Target, a UrcA family protein from Sphingomonas: MILLALAIQAVTPAPAPESDIVVIGRKLDAWRSKLTSEKGRVTCVTKVSTGDAEIDAIGCTVMTECFPKSRSAFEATTAKGLSRGERKRLMTVAEQAMLACVMPRRDELVGDLVARRRAVEGRGA

Starting design, a 64-residue minibinder: SLEEELEEVKRQMDEIMRNNPRIEFLDYTASDDEIDFEIAIRESSEPYYELLERYFEIKEKIKQ

This is the structural model for those sequences.
């Protein structure tokens, strides 16, 4: 009897692409990346993958689109003569500015991905 | 109306966003020519994604 329960788990077929917004959103909550901006060049690399390349790409697309809009705010945190408190305040400002771009853009791309995947599911052979 | 429903869903989503931490900047370093960090985007609130799903459902109905 115990072996039959374990066999059920082993037989699960490869999953279809995710088309549930809640599942995709949860996966993005686990996503991590490394972002480097050097001499105006922005590089984004996924460090903790969601296991889904299209979802990972949403993460880096959003980062590379939104970071340049907030670059000057991040650069302000490096000014000489800032107190510890002022540097923290400027970092908070930069983070909030970036978040204001990131979240609505991420939501839009998630919605686009879900719509594309649902349309593919409806076009079965 | 569907437009009033959409506005209400969006208002609830905005409320959740205001109350939750969303971006962690890890190992942040910066110099004259380089900014480098790891990013974790966290939303610990499952109701947000349920609202997002409802938001897109309503938008689709309006489009029809």
């Amino acid at each position: 009897m115990i072996l039959l329960a374990l066999a059920i788990q082993a037989v699960t077929p490869a999953p279809a692409p995710e088309s549930d917004i809640v599942v995709i959103g949860r996966k993005l909550d686990a996503w991590r990346s490394k972002l480097t901006s050097e001499k105006g060049r922005v590089t984004c690399v996924t460090k903790v993958s969601t296991g889904d390349a299209e979802i990972d790409a949403i993460g880096c697309t959003v980062m590379t689109e939104c970071f340049p809009k907030s670059r000057s705010a991040f650069e302000a945190t490096t000014a000489k003569g800032l107190s510890r408190g002022e540097r923290k305040r400027l970092m908070t400002v930069a983070e909030q500015a970036m978040l204001a771009c990131v979240m609505p853009r991420r939501d839009e791309l998630v919605g686009d991905l879900v719509a594309r995947r649902r349309a593919v599911e409806g076009r079965g052979a | 109306s569907l437009e009033e429903e959409l506005e209400e869903v969006k208002r609830q989503m905005d409320e959740i966003m205001r109350n939750n931490p969303r971006i962690e900047f890890l190992d942040y370093t910066a110099s004259d020519d380089e900014i480098d960090f790891e990013i974790a985007i966290r939303e610990s609130s499952e109701p947000y994604y349920e609202l997002l799903e409802r938001y897109f459902e309503i938008k689709e109905k309006i489009k029809q």

The site combines an exposed target strand, R32 to E38, with neighboring helices. The binder's second strand pairs with it, while both binder strands reach hydrophobic target residues including F67, F74 and L99. The binder's second helix lies against target I21, G25, D29 and D107. All structures and binding effects here are computed, not measured. Mutations always refer to the binder.

## Variant 1: P21Y

Binder P21, in the first strand, has no stable target contact. P21Y seems to enhance predicted affinity and is carried forward. The tyrosine packs against target L99 and M103, probably covering hydrophobic surface that proline cannot reach.

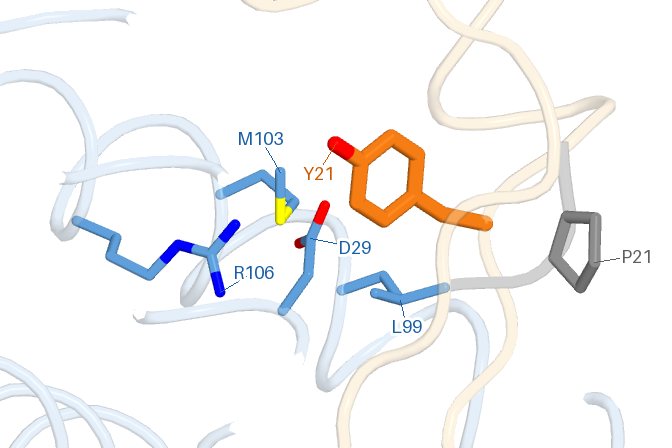
P21Y beside target D29, L99, M103 and R106, with the old side chain gray, the new one orange and target residues blue. Only one of the repeated predictions is pictured each time, with dashes for its possible hydrogen bonds; the text counts only contacts that most of the models share.

## Variant 2: E38D and Y49H

Binder E38, in the second strand, touches target K34. Binder Y49, in the second helix, lies over target V22, G25 and R26 and hydrogen-bonds to G25, D29 and R106. The sequence containing E38D and Y49H is predicted to bind more tightly, and both mutations stay. Binder D38 hydrogen-bonds to the target S33 backbone, while the histidine keeps the G25 and D29 bonds. Either shorter side chain could be the better fit.

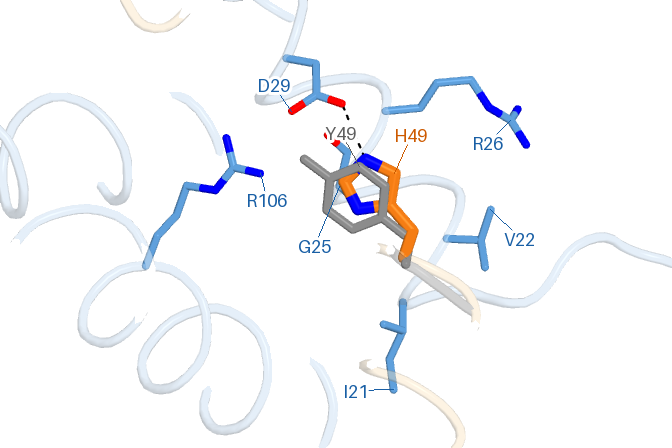
Y49H with target I21, V22, G25, R26, D29 and R106.

## Variant 3: F56L

Binder F56, in the second helix, rests on target I21 and G111. With F56L, predicted binding holds steady, and the mutation is not kept. Leucine only grazes both residues, suggesting that close packing here is dispensable.

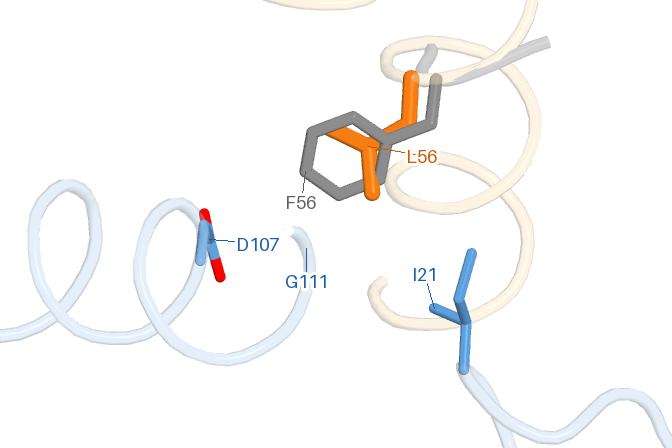
F56L with target I21, D107 and G111.

## Variant 4: I23V and H49D

Binder I23, in the first strand, contacts target E95, M98 and L99; binder H49 bonds to target G25 and D29. The predicted outcome of I23V with H49D is a loss of binding, so both are dropped. Valine retains only L99. Aspartate forms a salt bridge with target R106 but gives up the histidine's bonds, and binder Y21 loses a hydrogen bond it had formed with target D29. Either mutation could be responsible.

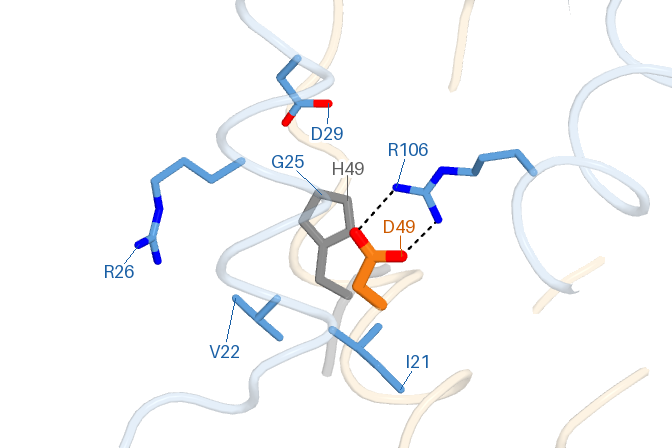
H49D with target I21, V22, G25, R26, D29 and R106.

## Variant 5: I35N

Binder I35, in the second strand, packs on target F67 and pairs with the target L35 backbone. Predicted binding strength for I35N seems level with the best design so far, which stands. Asparagine loses the packing but keeps the pairing, so isoleucine's side chain probably adds little.

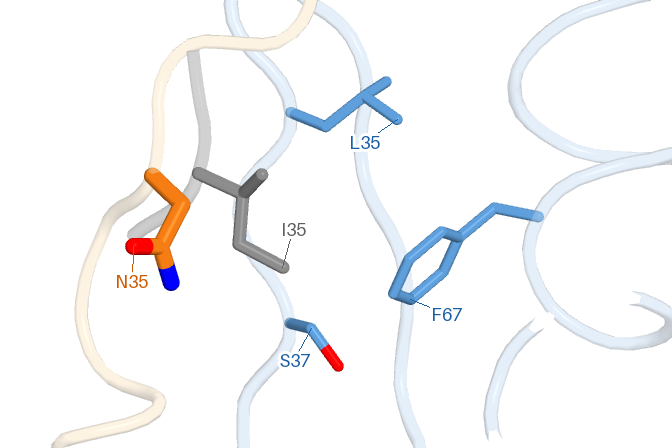
I35N with target L35, S37 and F67.

## Variant 6: L26R

Binder L26, in the first strand, brushes target R32. The short version for L26R: likely no change in predicted binding, and leucine stays. Arginine finds no lasting partner, consistent with a peripheral position.

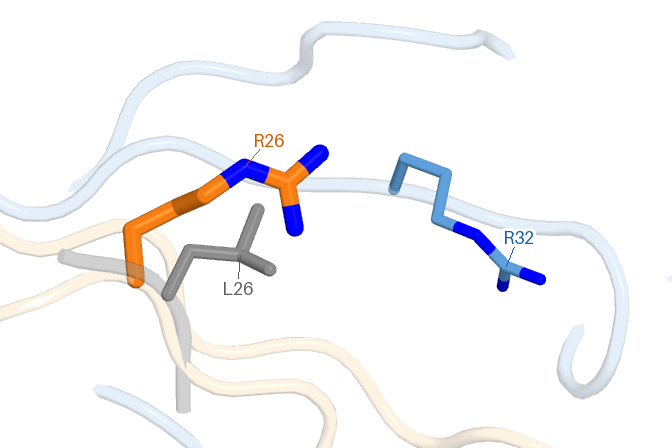
L26R with target R32.

## Variant 7: D38E and H49E

Binder D38 contacts target R32 and S33, and binder H49 bonds to target G25 and D29. Together, D38E and H49E seem to diminish predicted affinity sharply and are discarded. The glutamates form salt bridges with target R32 and R106, respectively. However, binder E49 sits near the negative target D29, and binder Y21 again loses its bond there. Repulsion is plausible, though neither mutation is tested alone.

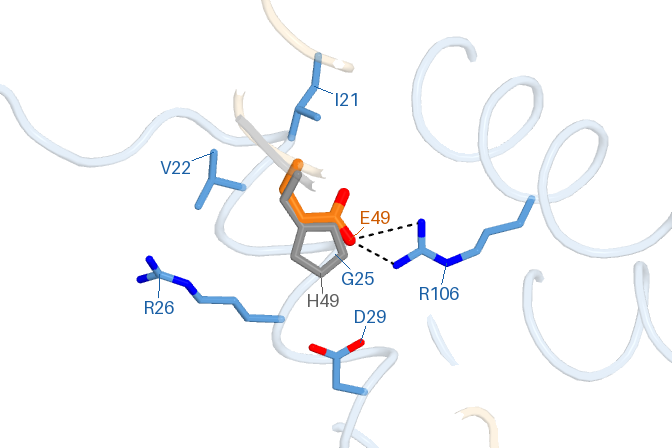
H49E with target I21, V22, G25, R26, D29 and R106.

## Variant 8: D33L and I41V

Binder D33, in a loop, skims target S37 and E38; binder I41, in the second strand, touches target D29. The sequence containing D33L and I41V is predicted to bind about as tightly and is not adopted. Both new side chains make only glancing contact, suggesting that neither position contributes much in this pose.

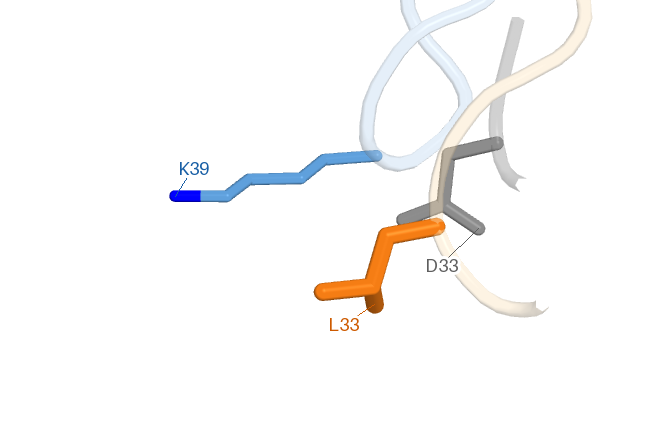
D33L near target K39, with the old binder overlaid on the new pose.

## Variant 9: I35Y and E43G

Binder I35 touches target F67 and L35, while binder E43, in a loop, has no consistent partner. With I35Y and E43G, predicted binding improves, and both are carried forward. Tyrosine packs against target E75 and T78, and binder I39 gains target L35 and F67. Glycine hardly reaches target D29. The aromatic ring may seat the strand better, although added loop flexibility could also help.

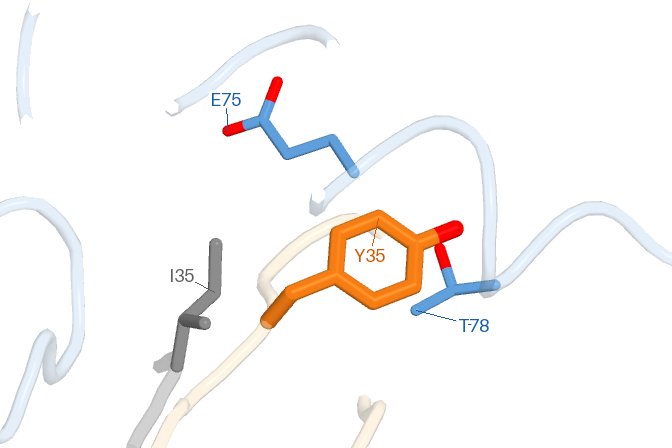
I35Y near target E75 and T78, with the old binder overlaid on the new pose.

## Variant 10: L26V and Y35I

Binder L26 now touches target K34, and binder Y35 lies on target E75 and T78. The predicted outcome of L26V with Y35I is weaker binding, so neither stays. Valine only brushes target R32. Isoleucine pairs with the target S37 backbone but loses the tyrosine's packing, and binder I39 leaves target F67 and F74. A shifted strand may explain the loss.

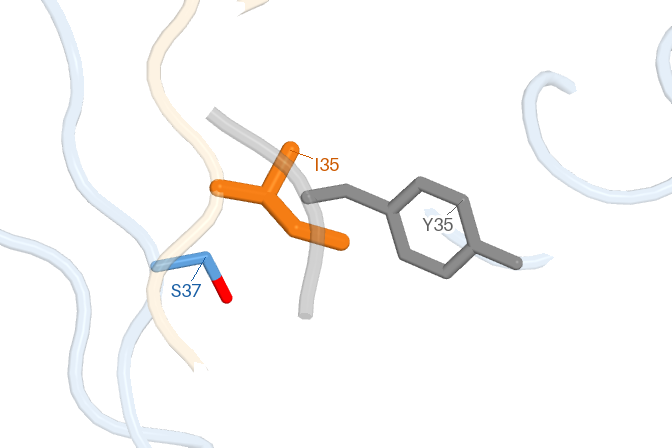
Y35I near target S37, with the old binder overlaid on the new pose.

## Variant 11: E24V and Y35I

Binder E24, in the first strand, grazes target E95; binder Y35 packs on target E75 and T78. Predicted binding strength with E24V and Y35I seems lower than for the best design so far, and both are dropped. Neither new side chain packs firmly, and binder I39 again loses target F67 and F74. The same result with different accompanying mutations suggests that the tyrosine matters.

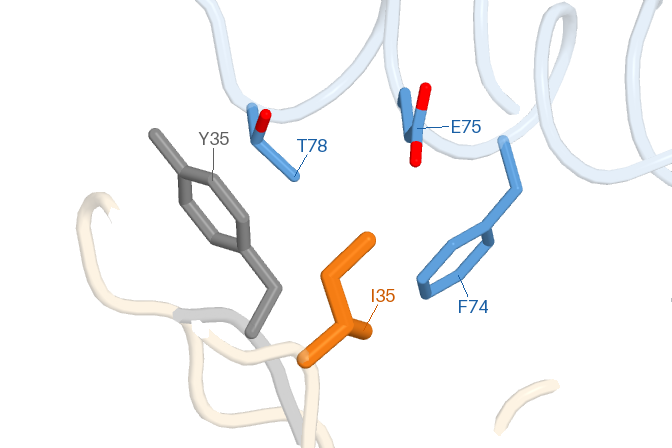
Y35I with target F74, E75 and T78.

## Variant 12: E34P and A40G

In the binder's second strand, E34 touches target K39, and A40 lightly meets target S33 and M63. The short version for E34P with A40G: likely worse binding in the model, so neither is kept. Proline contacts target E38, glycine skims target M63, and binder Y35 loses target T78. Proline lacks a backbone NH and glycine is very flexible, so either could unsettle the strand.

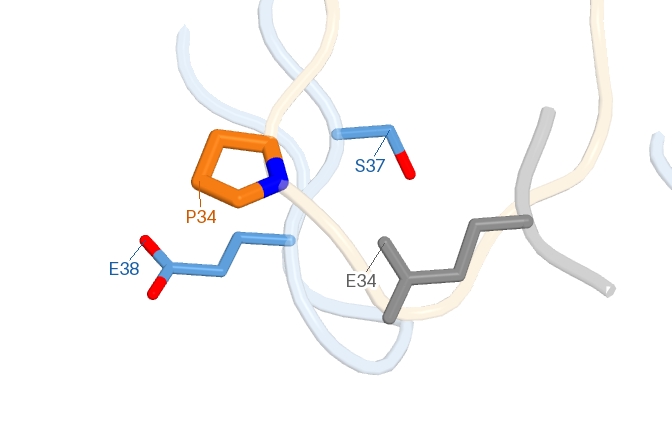
E34P near target S37 and E38, with the old binder overlaid on the new pose.

## Variant 13: I23L and I39V

Binder I23 packs on target E95, M98 and L99. Binder I39, in the second strand, pairs with target L35 and also contacts M63, F67, F74 and M98. I23L with I39V seems to leave predicted affinity intact, and neither is adopted. Leucine preserves its neighbors, while valine pairs with target S33 and packs only on M63. Binder Y28 gains target F74 and M91, perhaps compensating.

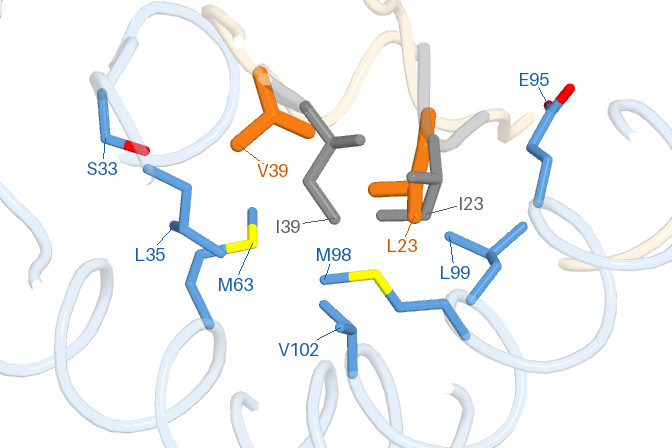
I39V and I23L with target S33, L35, M63, E95, M98, L99 and V102.

## Variant 14: Y21F and H49Y

Binder Y21 covers target L99 and M103 and hydrogen-bonds to D29; binder H49 bonds to target G25 and D29. The sequence containing Y21F and H49Y is predicted to bind far more loosely and is discarded. Phenylalanine keeps the hydrophobic packing but has no hydroxyl for target D29. Binder Y49 keeps the histidine's bonds and adds target R106. The missing hydroxyl is a plausible cause, but the bulkier residue at 49 may share the blame.

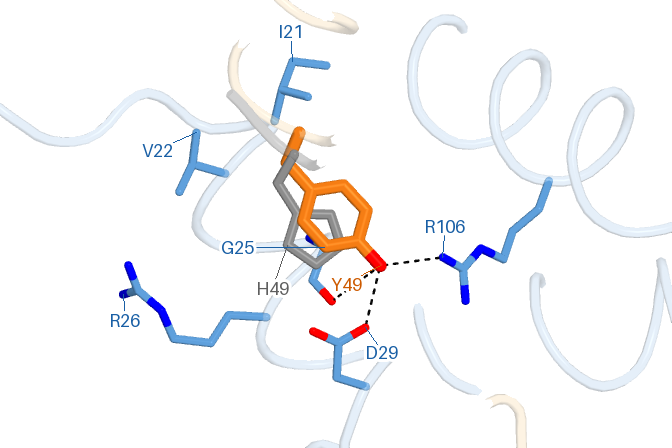
H49Y with target I21, V22, G25, R26, D29 and R106.

## Variant 15: Y21S and F56I

Binder Y21 spans target D29, L99 and M103, and binder F56 rests on target I21 and G111. With Y21S and F56I, predicted binding weakens greatly, so both are dropped. Both replacements make only faint contact, and the D29 bond disappears. Since F56L is tolerated, serine is the likelier cause: it has a hydroxyl but lacks tyrosine's reach and surface.

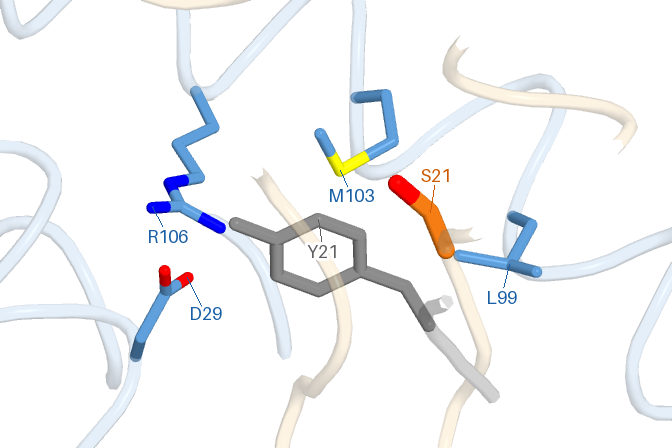
Y21S with target D29, L99, M103 and R106.

## Variant 16: Y28W and E50D

Binder Y28, in the first strand, touches target T78; binder E50, in the second helix, grazes target V22. The predicted outcome of Y28W with E50D is no real change, and neither stays. Tryptophan packs on target M91 instead, probably an even trade, while aspartate remains marginal.

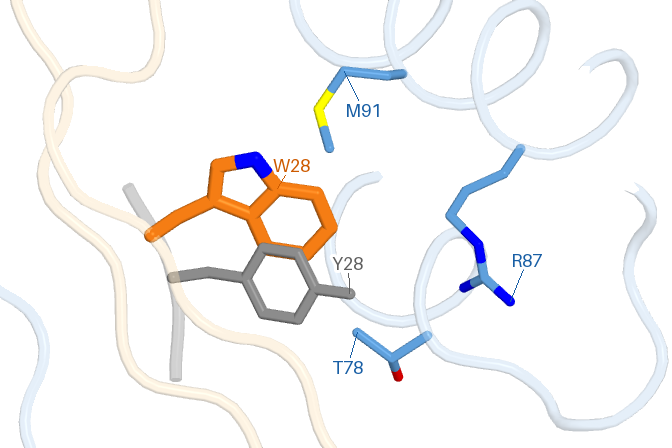
Y28W with target T78, R87 and M91.

## Variant 17: F37W and E53D

Binder F37 pairs with target S37 and packs on F67, F74, E75 and T78. Binder E53, in the second helix, touches target I21 and hydrogen-bonds to S19. Predicted binding strength with F37W and E53D seems level with the best design so far, which is retained. Tryptophan keeps target S37 and F67, and aspartate keeps both partners. These surviving contacts may suffice.

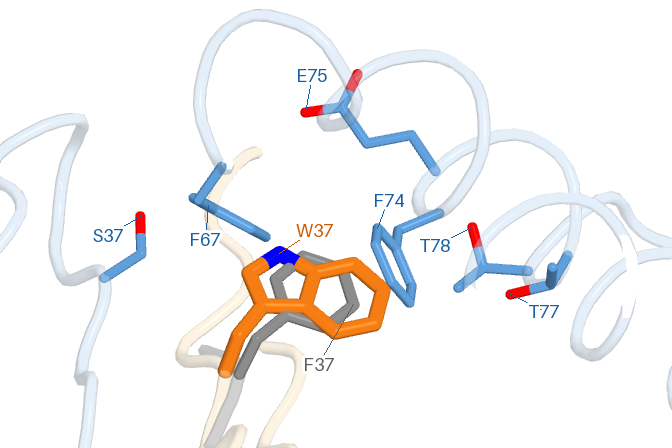
F37W with target S37, F67, F74, E75, T77 and T78.

## The resulting design

The best design overall is variant 9, carrying P21Y, I35Y, E38D, E43G and Y49H. It is predicted to bind far better than the start, with a confidently modeled interface.

Final sequence: SLEEELEEVKRQMDEIMRNNYRIEFLDYTASDDEYDFDIAIRGSSEPYHELLERYFEIKEKIKQ

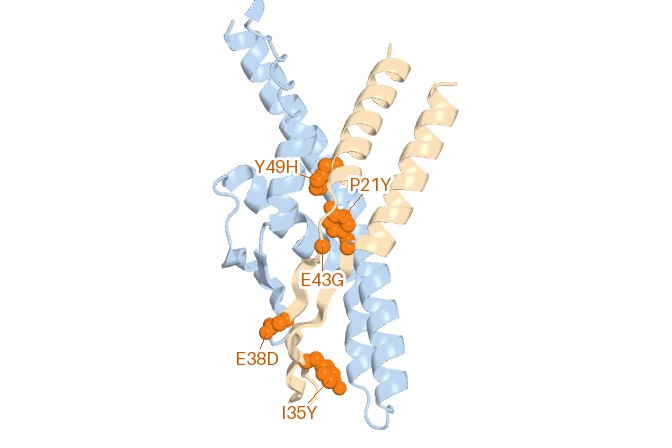
The whole final complex, with the target pale blue, the binder pale orange and side chains that differ from the start as orange spheres.

## What the predictions favor

The predictions favor tyrosine at binder position 21, covering target L99 and M103 while hydrogen-bonding to D29. Histidine at binder 49 serves the same target aspartate and the G25 backbone. Variants with acids at 49 fare worse despite salt bridges to target R106, as do those replacing binder Y21, although each includes another mutation.

Along the target strand, the favored binder pairs through F37 and I39, whose hydrophobic side chains reach target F67 and F74. Binder 35 appears to suit tyrosine against target E75 and T78, and binder D38 ends up forming a salt bridge with target K34. A hydrophobic residue at binder 23 covers target M98 and L99.

Binder positions 28, 33, 50 and 56 look more permissive, and conservative changes at 37 and 39 are tolerated. The predictions argue against acids near target D29, losing either tyrosine at binder 21 or 35, and combining proline and glycine in the pairing strand.